User: The target is an Fe2OG dioxygenase domain-containing protein from Magnoliopsida.

Target sequence: MGLNLAWPEPVERVQKLAESGITHLPQRYIRPPQERPPSSPSPSPSPSPAGVPVVDLSAGNSMEVMHCACREWGAFQLINHGIPHIFLSSAMHASRGFFDLPMSEKQLYANDPLTYEGYGSRMGVKKGIILDWGDYFFHHLRPLSHRKQHKWPANPPHYRRTIEEYCSGVFELCKELLSMFSEDLGLPKSRLVETFGGEEQIGLCYRMNYYPECPQPELTLGLSPHTDPGCFTVIFQDDDVCGLQVKKDDVWVSVPPIPKALVIILADQLEVISNGIYTSAEHRTTVNKERERMSLVVFCNPDGEMKIGPVQEVVAAGGGKALYEEMSFNQYRQLIRTVGIKGKTFLNSRKGS

Starting minibinder: MEEAIERLKELLLSVFDEMDDIVENFFAAIRSGEDENRPNLYVKLFEAINVALKLVEQYEYYGNEDITEEEVEEAIARIEDLMERLQ

Co-folded model of the target and the binder:
């Protein structure tokens, strides 16, 4: 491939490759052996070790479970979260409806490499990046000043209204979670909302992930290991198909779907503001040979202009040493968009010596 | 036009070959604190790179004649200037 390969190179849709009937992965998708998922799970004769914790918001111990989950895992599944089931199921139906469109119609939304907004199959522009076995659609949800309504799928016909309703439900949950995190860190309940720029400026972005059947799932990943750059992430995953994994003590642990549950993944800005008390969870996605999997991801992000560093009250309570350098979310996110996904490398580089 | 785009592509490839060092120096500048404006120069460089990638995409994939040779030359000069200032 010479200089005539454009930047960014034309992107083959993984859905198109899968539907073409290939039996072997193209080289671009084959990962080095040390990065591959294990070929089989542990023997199943005994119950699995404890997995990602489940927080039940209707239970009296929800704060206690969340307290441990945020410190030990950086992730938890959330049940009784208050978002109506019809919002979840309608969002999944509408999002799957986009990927069911004719390819020529989906390609009208091919993403903008500057912002990744639209229909895409890669992150980053660095030459020679190993590609993930999945396609995505990314667009902004809020605030309205960041939304480009024409970037949202026009089909299926109710997509836009359905995703607006979903966004509304998720945003109320995000505010509740930020209040709970503030309280858990010993702060006033409004503190994290304020730290992240205030209710009007806190942003939500939407990413639909589509992971088709894979002819050689043992050689590739649906999404490479990474942490998310924002505050935290809300995931609604497909029923009855596994794929999401969270890293715990250098071991990849599956997050099996629980009906109607959401997965909460703590992200880089929460680790920073908590001075490392909370963990930004490294996670990845596996694929399988038998069927496709979708996940619906909402990123909760601070205002891009806010300078984010450890909260002083938290630093003082922990002995007075700030562990992370202050920077704006725009600075941090622009770096990731330029270079692409690299595990937890960018967050670790932000740590002071 | 075609020559300017090829020059921009060559510049972008050169910058990406150095990207690990650029990222390391960006975080070093933040940690140093010696010049409050130096981290912002790196942010401007990242922004300039993304503008340049959009110009290349428009020329190569969309057959778009909305871009001008002057815009391409300005993108080249901007990245070259920022790279020099960050040495």
């Amino acid at each position: 491939m010479g200089l005539n390969l454009a930047w960014p190179e034309p992107v083959e849709r993984v859905q198109k490759l899968a539907e073409s009937g290939i039996t072997h992965l193209p080289q671009r998708y084959i990962r080095p052996p040390q990065e591959r998922p294990p070929s089989s799970p542990s023997p199943s004769p005994s119950p699995s070790p404890a997995g990602v914790p489940v927080v039940d918001l209707s239970a009296g111990n929800s704060m206690e479970v969340m307290h441990c989950a945020c410190r030990e895992w950086g992730a938890f599944q959330l049940i009784n979260h208050g978002i109506p089931h019809i919002f979840l199921s309608s969002a999944m139906h509408a999002s799957r409806g986009f990927f069911d469109l004719p390819m020529s119609e989906k390609q009208l939304y091919a993403n903008d490499p500057l912002t990744y907004e639209g229909y895409g199959s890669r992150m980053g522009v660095k030459k020679g990046i190993i590609l993930d076995w999945g396609d995505y659609f990314f667009h902004h949800l809020r605030p309205l000043s960041h939304r480009k309504q024409h970037k949202w799928p026009a089909n299926p016909p109710h997509y836009r209204r359905t995703i607006e309703e979903y966004c509304s439900g998720v945003f109320e949950l995000c505010k509740e979670l930020l209040s709970m995190f503030s309280e858990d860190l010993g702060l006033p309940k409004s503190r994290l909302v304020e730290t992240f720029g205030g209710e009007e400026q806190i942003g939500l972005c939407y990413r639909m992930n589509y992971y088709p059947e894979c002819p050689q799932p043992e050689l590739t990943l649906g999404l490479s290991p990474h942490t998310d750059p924002g505050c935290f992430t809300v995931i609604f995953q497909d029923d009855d198909v596994c794929g999401l994994q969270v890293k715990k003590d250098d071991v990849w642990v599956s997050v099996p779907p629980i009906p109607k549950a959401l997965v909460i993944i703590l992200a880089d800005q929460l680790e920073v503001i908590s001075n490392g008390i909370y963990t930004s969870a490294e996670h990845r996605t596996t694929v399988n040979k038998e069927r496709e999997r979708m996940s619906l991801v909402v990123f909760c992000n601070p205002d891009g202009e806010m300078k984010i560093g450890p909260v002083q009250e938290v630093v003082a309570a922990g002995g007075g040493k700030a562990l992370y350098e202050e920077m704006s979310f725009n600075q941090y996110r622009q770096l990731i968009r330029t270079v692409g996904i690299k595990g937890k490398t960018f967050l670790n580089s932000r740590k002071g010596s | 036009m075609e020559e300017a785009i090829e020059r921009l592509k060559e510049l972008l490839l050169s910058v990406f070959d150095e990207m690990d060092d650029i990222v390391e120096n960006f975080f070093a500048a933040i940690r140093s604190g010696e010049d409050e404006n130096r981290p912002n120069l790196y942010v401007k460089l990242f922004e300039a790179i993304n503008v340049a990638l959009k110009l290349v995409e428009q020329y190569e994939y969309y057959g778009n004649e909305d871009i001008t040779e002057e815009e391409v030359e300005e993108a080249i000069a901007r990245i070259e200037d920022l790279m020099e200032r960050l040495q």

Reply: All structures and effects here come from comparing computer predictions, not from measurements.

User: Is the binder mutation F26I deleterious to binding?

Reply: Yes, it is predicted to be deleterious, so the starting design remains the baseline. F26, in helix 1, rests against target M327 and L335. With isoleucine no reliable pose emerges, perhaps because it lacks the ring's reach.

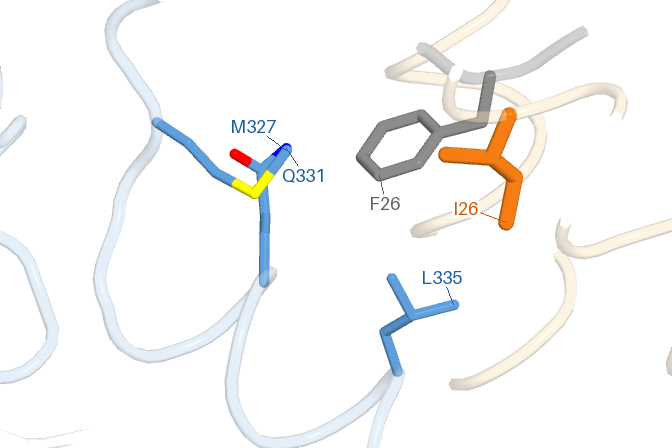
F26I is shown with the old side chain gray, the new one orange, and target M327, Q331 and L335 blue. Here and below, any dashes link polar atoms that lie close in one sampled model; a bond that most other predictions lack is treated as absent in the text.

User: Is the Y61M candidate a stronger binder than the baseline?

Reply: No, it is predicted to be about equivalent, and is not kept. Y61, in helix 2, hydrogen-bonds to the target's P8 backbone and touches P10. The methionine candidate's pose is uncertain, so contacts cannot explain the tie.

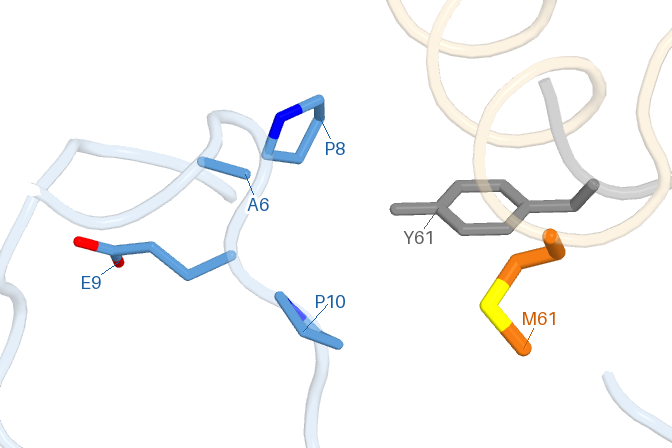
Y61M is shown beside target A6, P8, E9 and P10.

User: What happens when the binder carries N50D?

Reply: Predicted binding deteriorates. N50, in helix 2, lies against target L114, and the mutant cannot be placed reliably. Aspartate is similar in size, so its charge or inability to donate hydrogen bonds may be responsible.

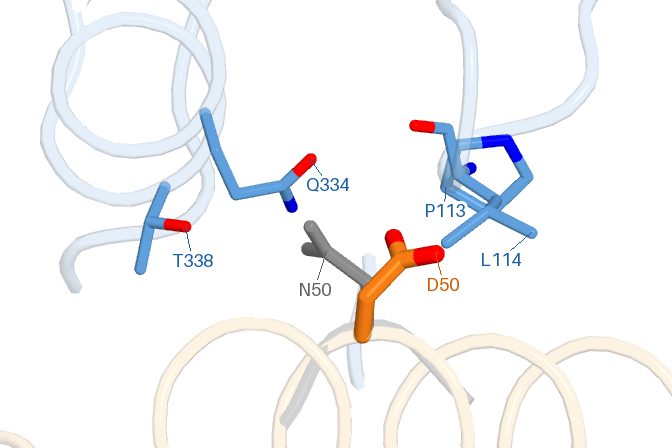
N50D is overlaid on the baseline pose near target P113, L114, Q334 and T338.

User: Is E47R an improvement over the baseline?

Reply: No, it's a predicted step backward. E47, in helix 2, contacts target Q334. Arginine adds length and reverses the charge, but without a dependable pose the cause is unclear.

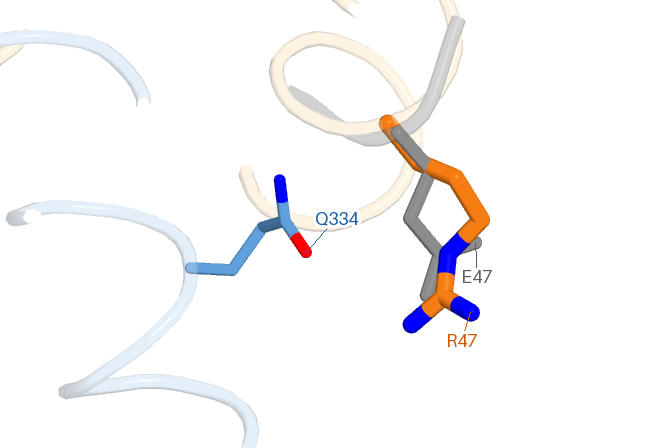
E47R is shown beside target Q334.

User: Does K54Y bind more tightly than the baseline?

Reply: Yes, far more tightly in the prediction, and it becomes the baseline. K54, in helix 2, forms a salt bridge with target D112. Tyrosine instead lies against target P113, and the binder's F46 backbone gains a hydrogen bond to target T338. Aromatic rings pair well with proline, which may outweigh the lost charge pair.

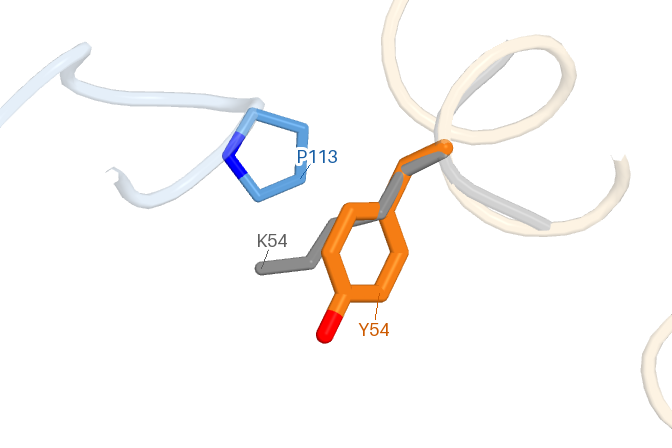
K54Y is shown beside target P113, with the old binder overlaid on the new pose.

User: Is V43Y deleterious?

Reply: Yes, it is computed to be deleterious. V43, in helix 2, sits against target Q331 and Q334. Tyrosine keeps both and reaches target N330, but binder N40 loses its hydrogen bond to Q331. The added bulk may disturb that pairing.

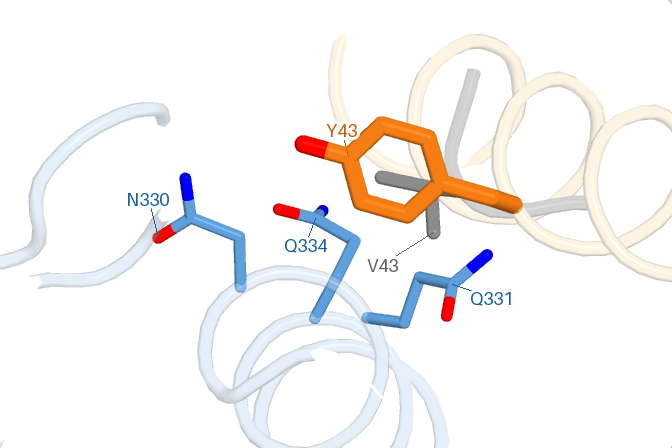
V43Y is shown with target N330, Q331 and Q334.

User: Is M19A a stronger binder than the baseline?

Reply: No, it is predicted to be far weaker. M19, in helix 1, reaches target V339. Alanine is probably too short for that hydrophobic contact, and the candidate has no trustworthy placement.

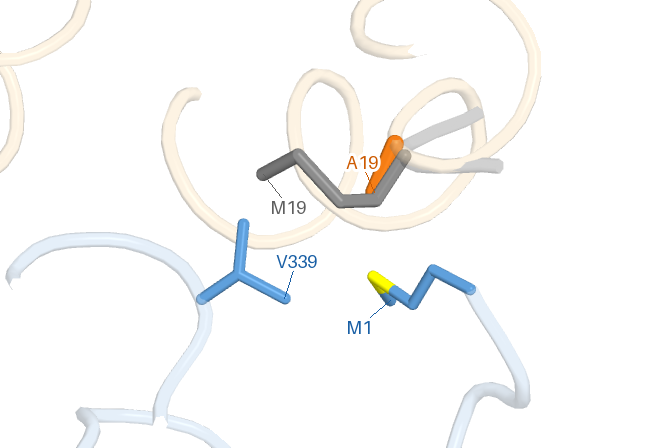
M19A is shown near target M1 and V339.

User: What happens to binding with N50E?

Reply: It is expected to deteriorate sharply. In this baseline, binder N50 hydrogen-bonds to target T338; with glutamate the pose is unresolved. Both acidic replacements fare poorly, suggesting that this site prefers a neutral hydrogen-bond donor.

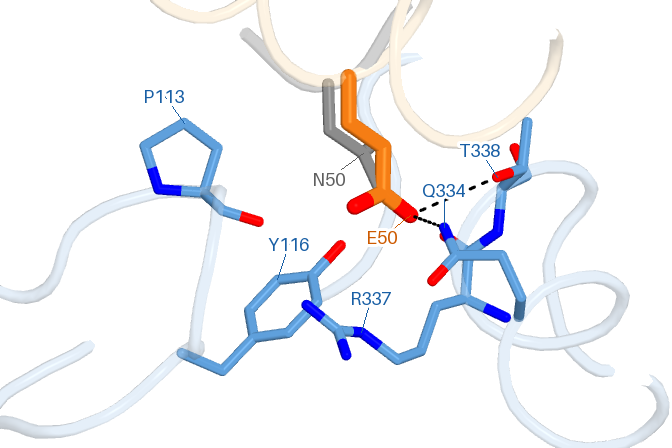
N50E is shown among target P113, Y116, Q334, R337 and T338.

User: Is K9F an improvement?

Reply: No, it's a large step backward in the model. K9, in helix 1, lies against target W7, while phenylalanine yields no convincing pose. A rigid ring may not fit where flexible lysine does.

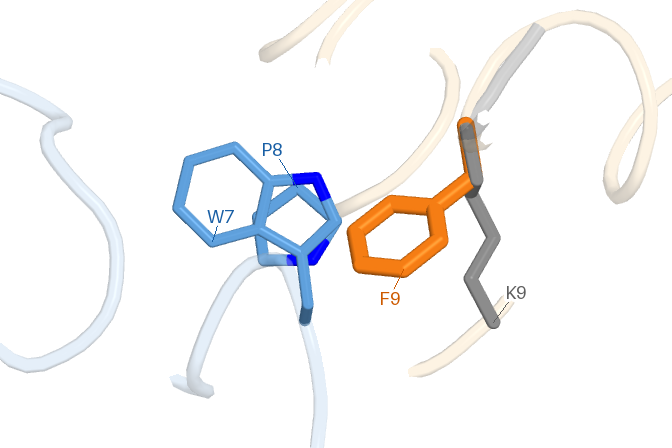
K9F is overlaid on the baseline pose beside target W7 and P8.

User: Does F26W bind more tightly than the baseline?

Reply: No, it is modelled as binding far less tightly. Binder F26 fits against target M327, Q331 and L335, and tryptophan leaves the placement in doubt. Since smaller isoleucine also loses, the site seems matched to phenylalanine's size and shape.

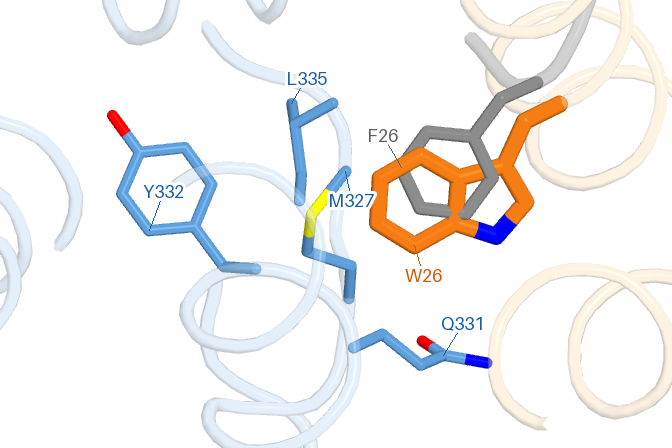
F26W is shown with target M327, Q331, Y332 and L335.

User: Is Y62F deleterious to binding?

Reply: Yes, according to the prediction. Y62, in helix 2, only grazes target V11. Phenylalanine makes no consistent contact, and the bond from binder F46's backbone to target T338 disappears. The contacts do not show how removing a hydroxyl causes this.

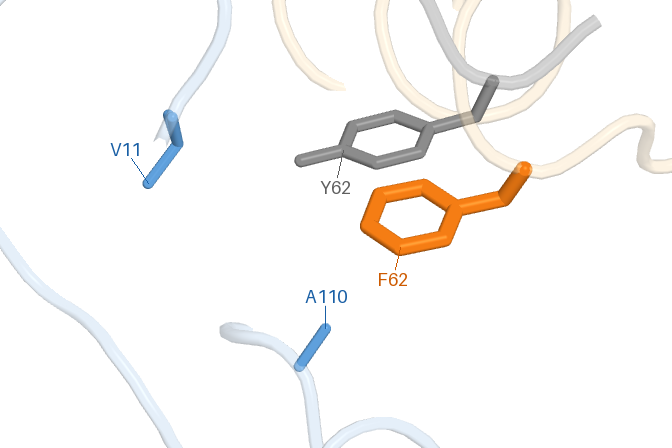
Y62F is shown near target V11 and A110.

User: Is L13M a stronger binder than the baseline?

Reply: No, it is computed to be weaker. L13, in helix 1, rests on target W7, whereas methionine meets target L5. Binder F16 also loses target W7, and binder V56 loses target P8, suggesting a looser hold on the target's N-terminal loop.

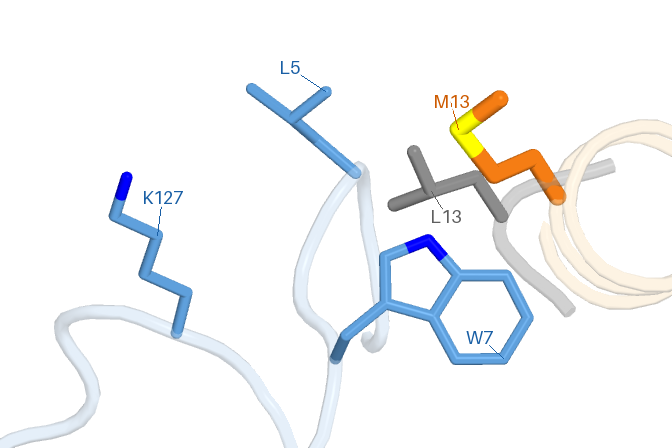
L13M is shown with target L5, W7 and K127.

User: What happens when the binder carries F46T?

Reply: Modelled binding deteriorates. F46, in helix 2, covers target Q334, L335 and T338, and its backbone hydrogen-bonds to T338. Threonine retains only the packing against T338, probably being too small to span this stretch of helix.

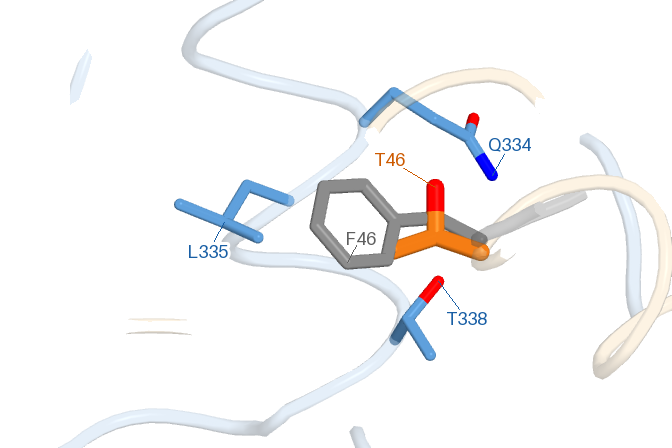
F46T is shown against target Q334, L335 and T338.

User: Is F16L an improvement over the baseline?

Reply: Yes, a large predicted improvement, and it joins K54Y in the baseline. F16, in helix 1, touches target W7, V125 and K126; leucine keeps the first two. Binder I49 gains target V125, binder L53 gains target P113, and binder N50 hydrogen-bonds to P113's backbone, though binder F46 loses target Q334. The smaller side chain may let helix 2 settle against these target loops.

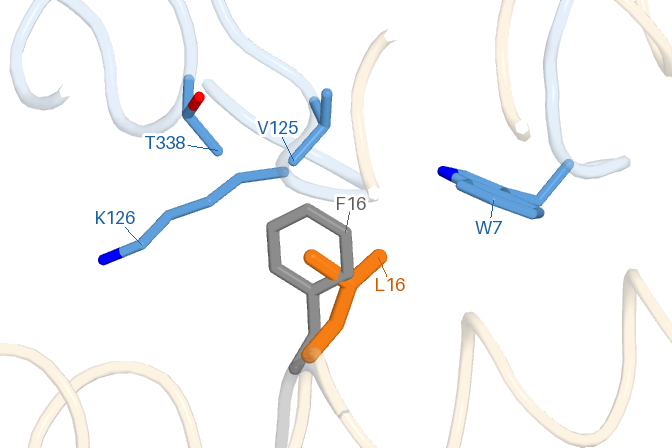
F16L is shown with target W7, V125, K126 and T338.

User: Does L53A bind more tightly than that baseline?

Reply: No, less tightly in the prediction. L53, in helix 2, bridges target W7, P8, P113 and V125, and alanine loses both prolines. Binder K9 gains target L5, but binder I49 and Y61 lose target V125 and E9 respectively. Leucine's reach appears to help engage several loops together.

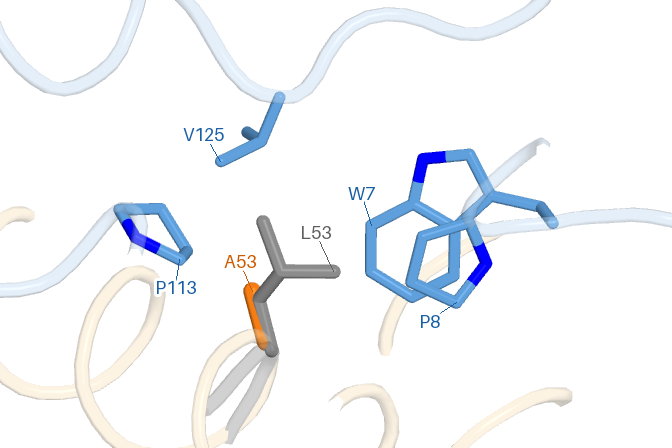
L53A is shown among target W7, P8, P113 and V125.

User: Is L13N deleterious?

Reply: Yes, it is predicted to be strongly deleterious. Binder L13 contacts target W7, while asparagine merely brushes target K127. Binder L12, L53 and Y54 also lose target W7, P113 and D112 respectively. As with methionine, leaving W7 seems to unsettle other contacts, and polarity may add to the cost.

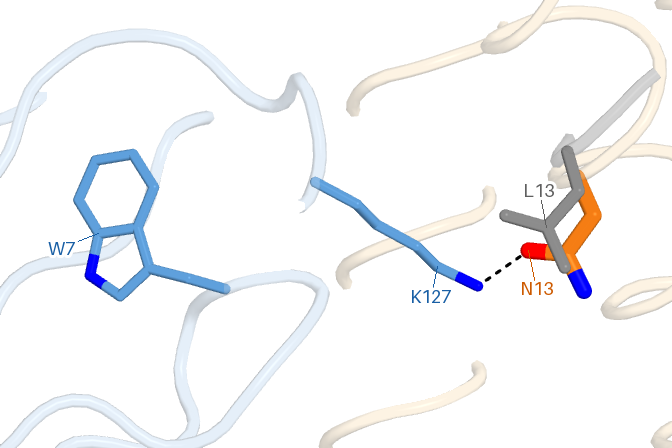
L13N is shown near target W7 and K127.

User: Which design is best overall, and what does this target want from a binder?

Reply: The best carries K54Y and F16L, and is predicted to bind far better than the start.

Final sequence: MEEAIERLKELLLSVLDEMDDIVENFFAAIRSGEDENRPNLYVKLFEAINVALYLVEQYEYYGNEDITEEEVEEAIARIEDLMERLQ

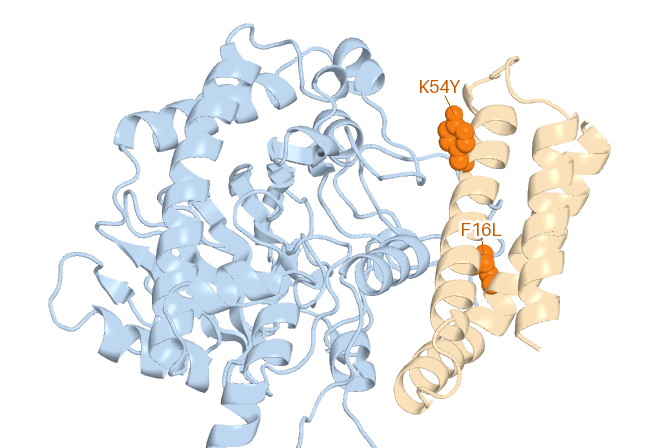
The final complex shows the target in pale blue and the binder in pale orange, with binder L16 and Y54 as orange spheres.

Against the target's loops, the predictions favor leucines at binder positions 13, 16 and 53 around target W7, with the latter two also reaching V125. They favor tyrosine at binder position 54 against target P113, and a neutral amide at binder position 50, hydrogen-bonding to target P113 and T338.

Against target M327 and the helix from Q331 to V339, they favor fitted hydrophobic side chains on the binder: M19, F26, compact V43 and F46. Binder K9, E47 and Y62 also outperform their replacements. Binder D20 forms a salt bridge with target K342, and binder V23 and F27 meet target L335 and F346, though no candidate tests these.

On the binder, the predictions disfavor acids at 50, truncation at 19, 46 or 53, bulky rings at 9 or 43, resizing F26, and changes at 13 that give up target W7.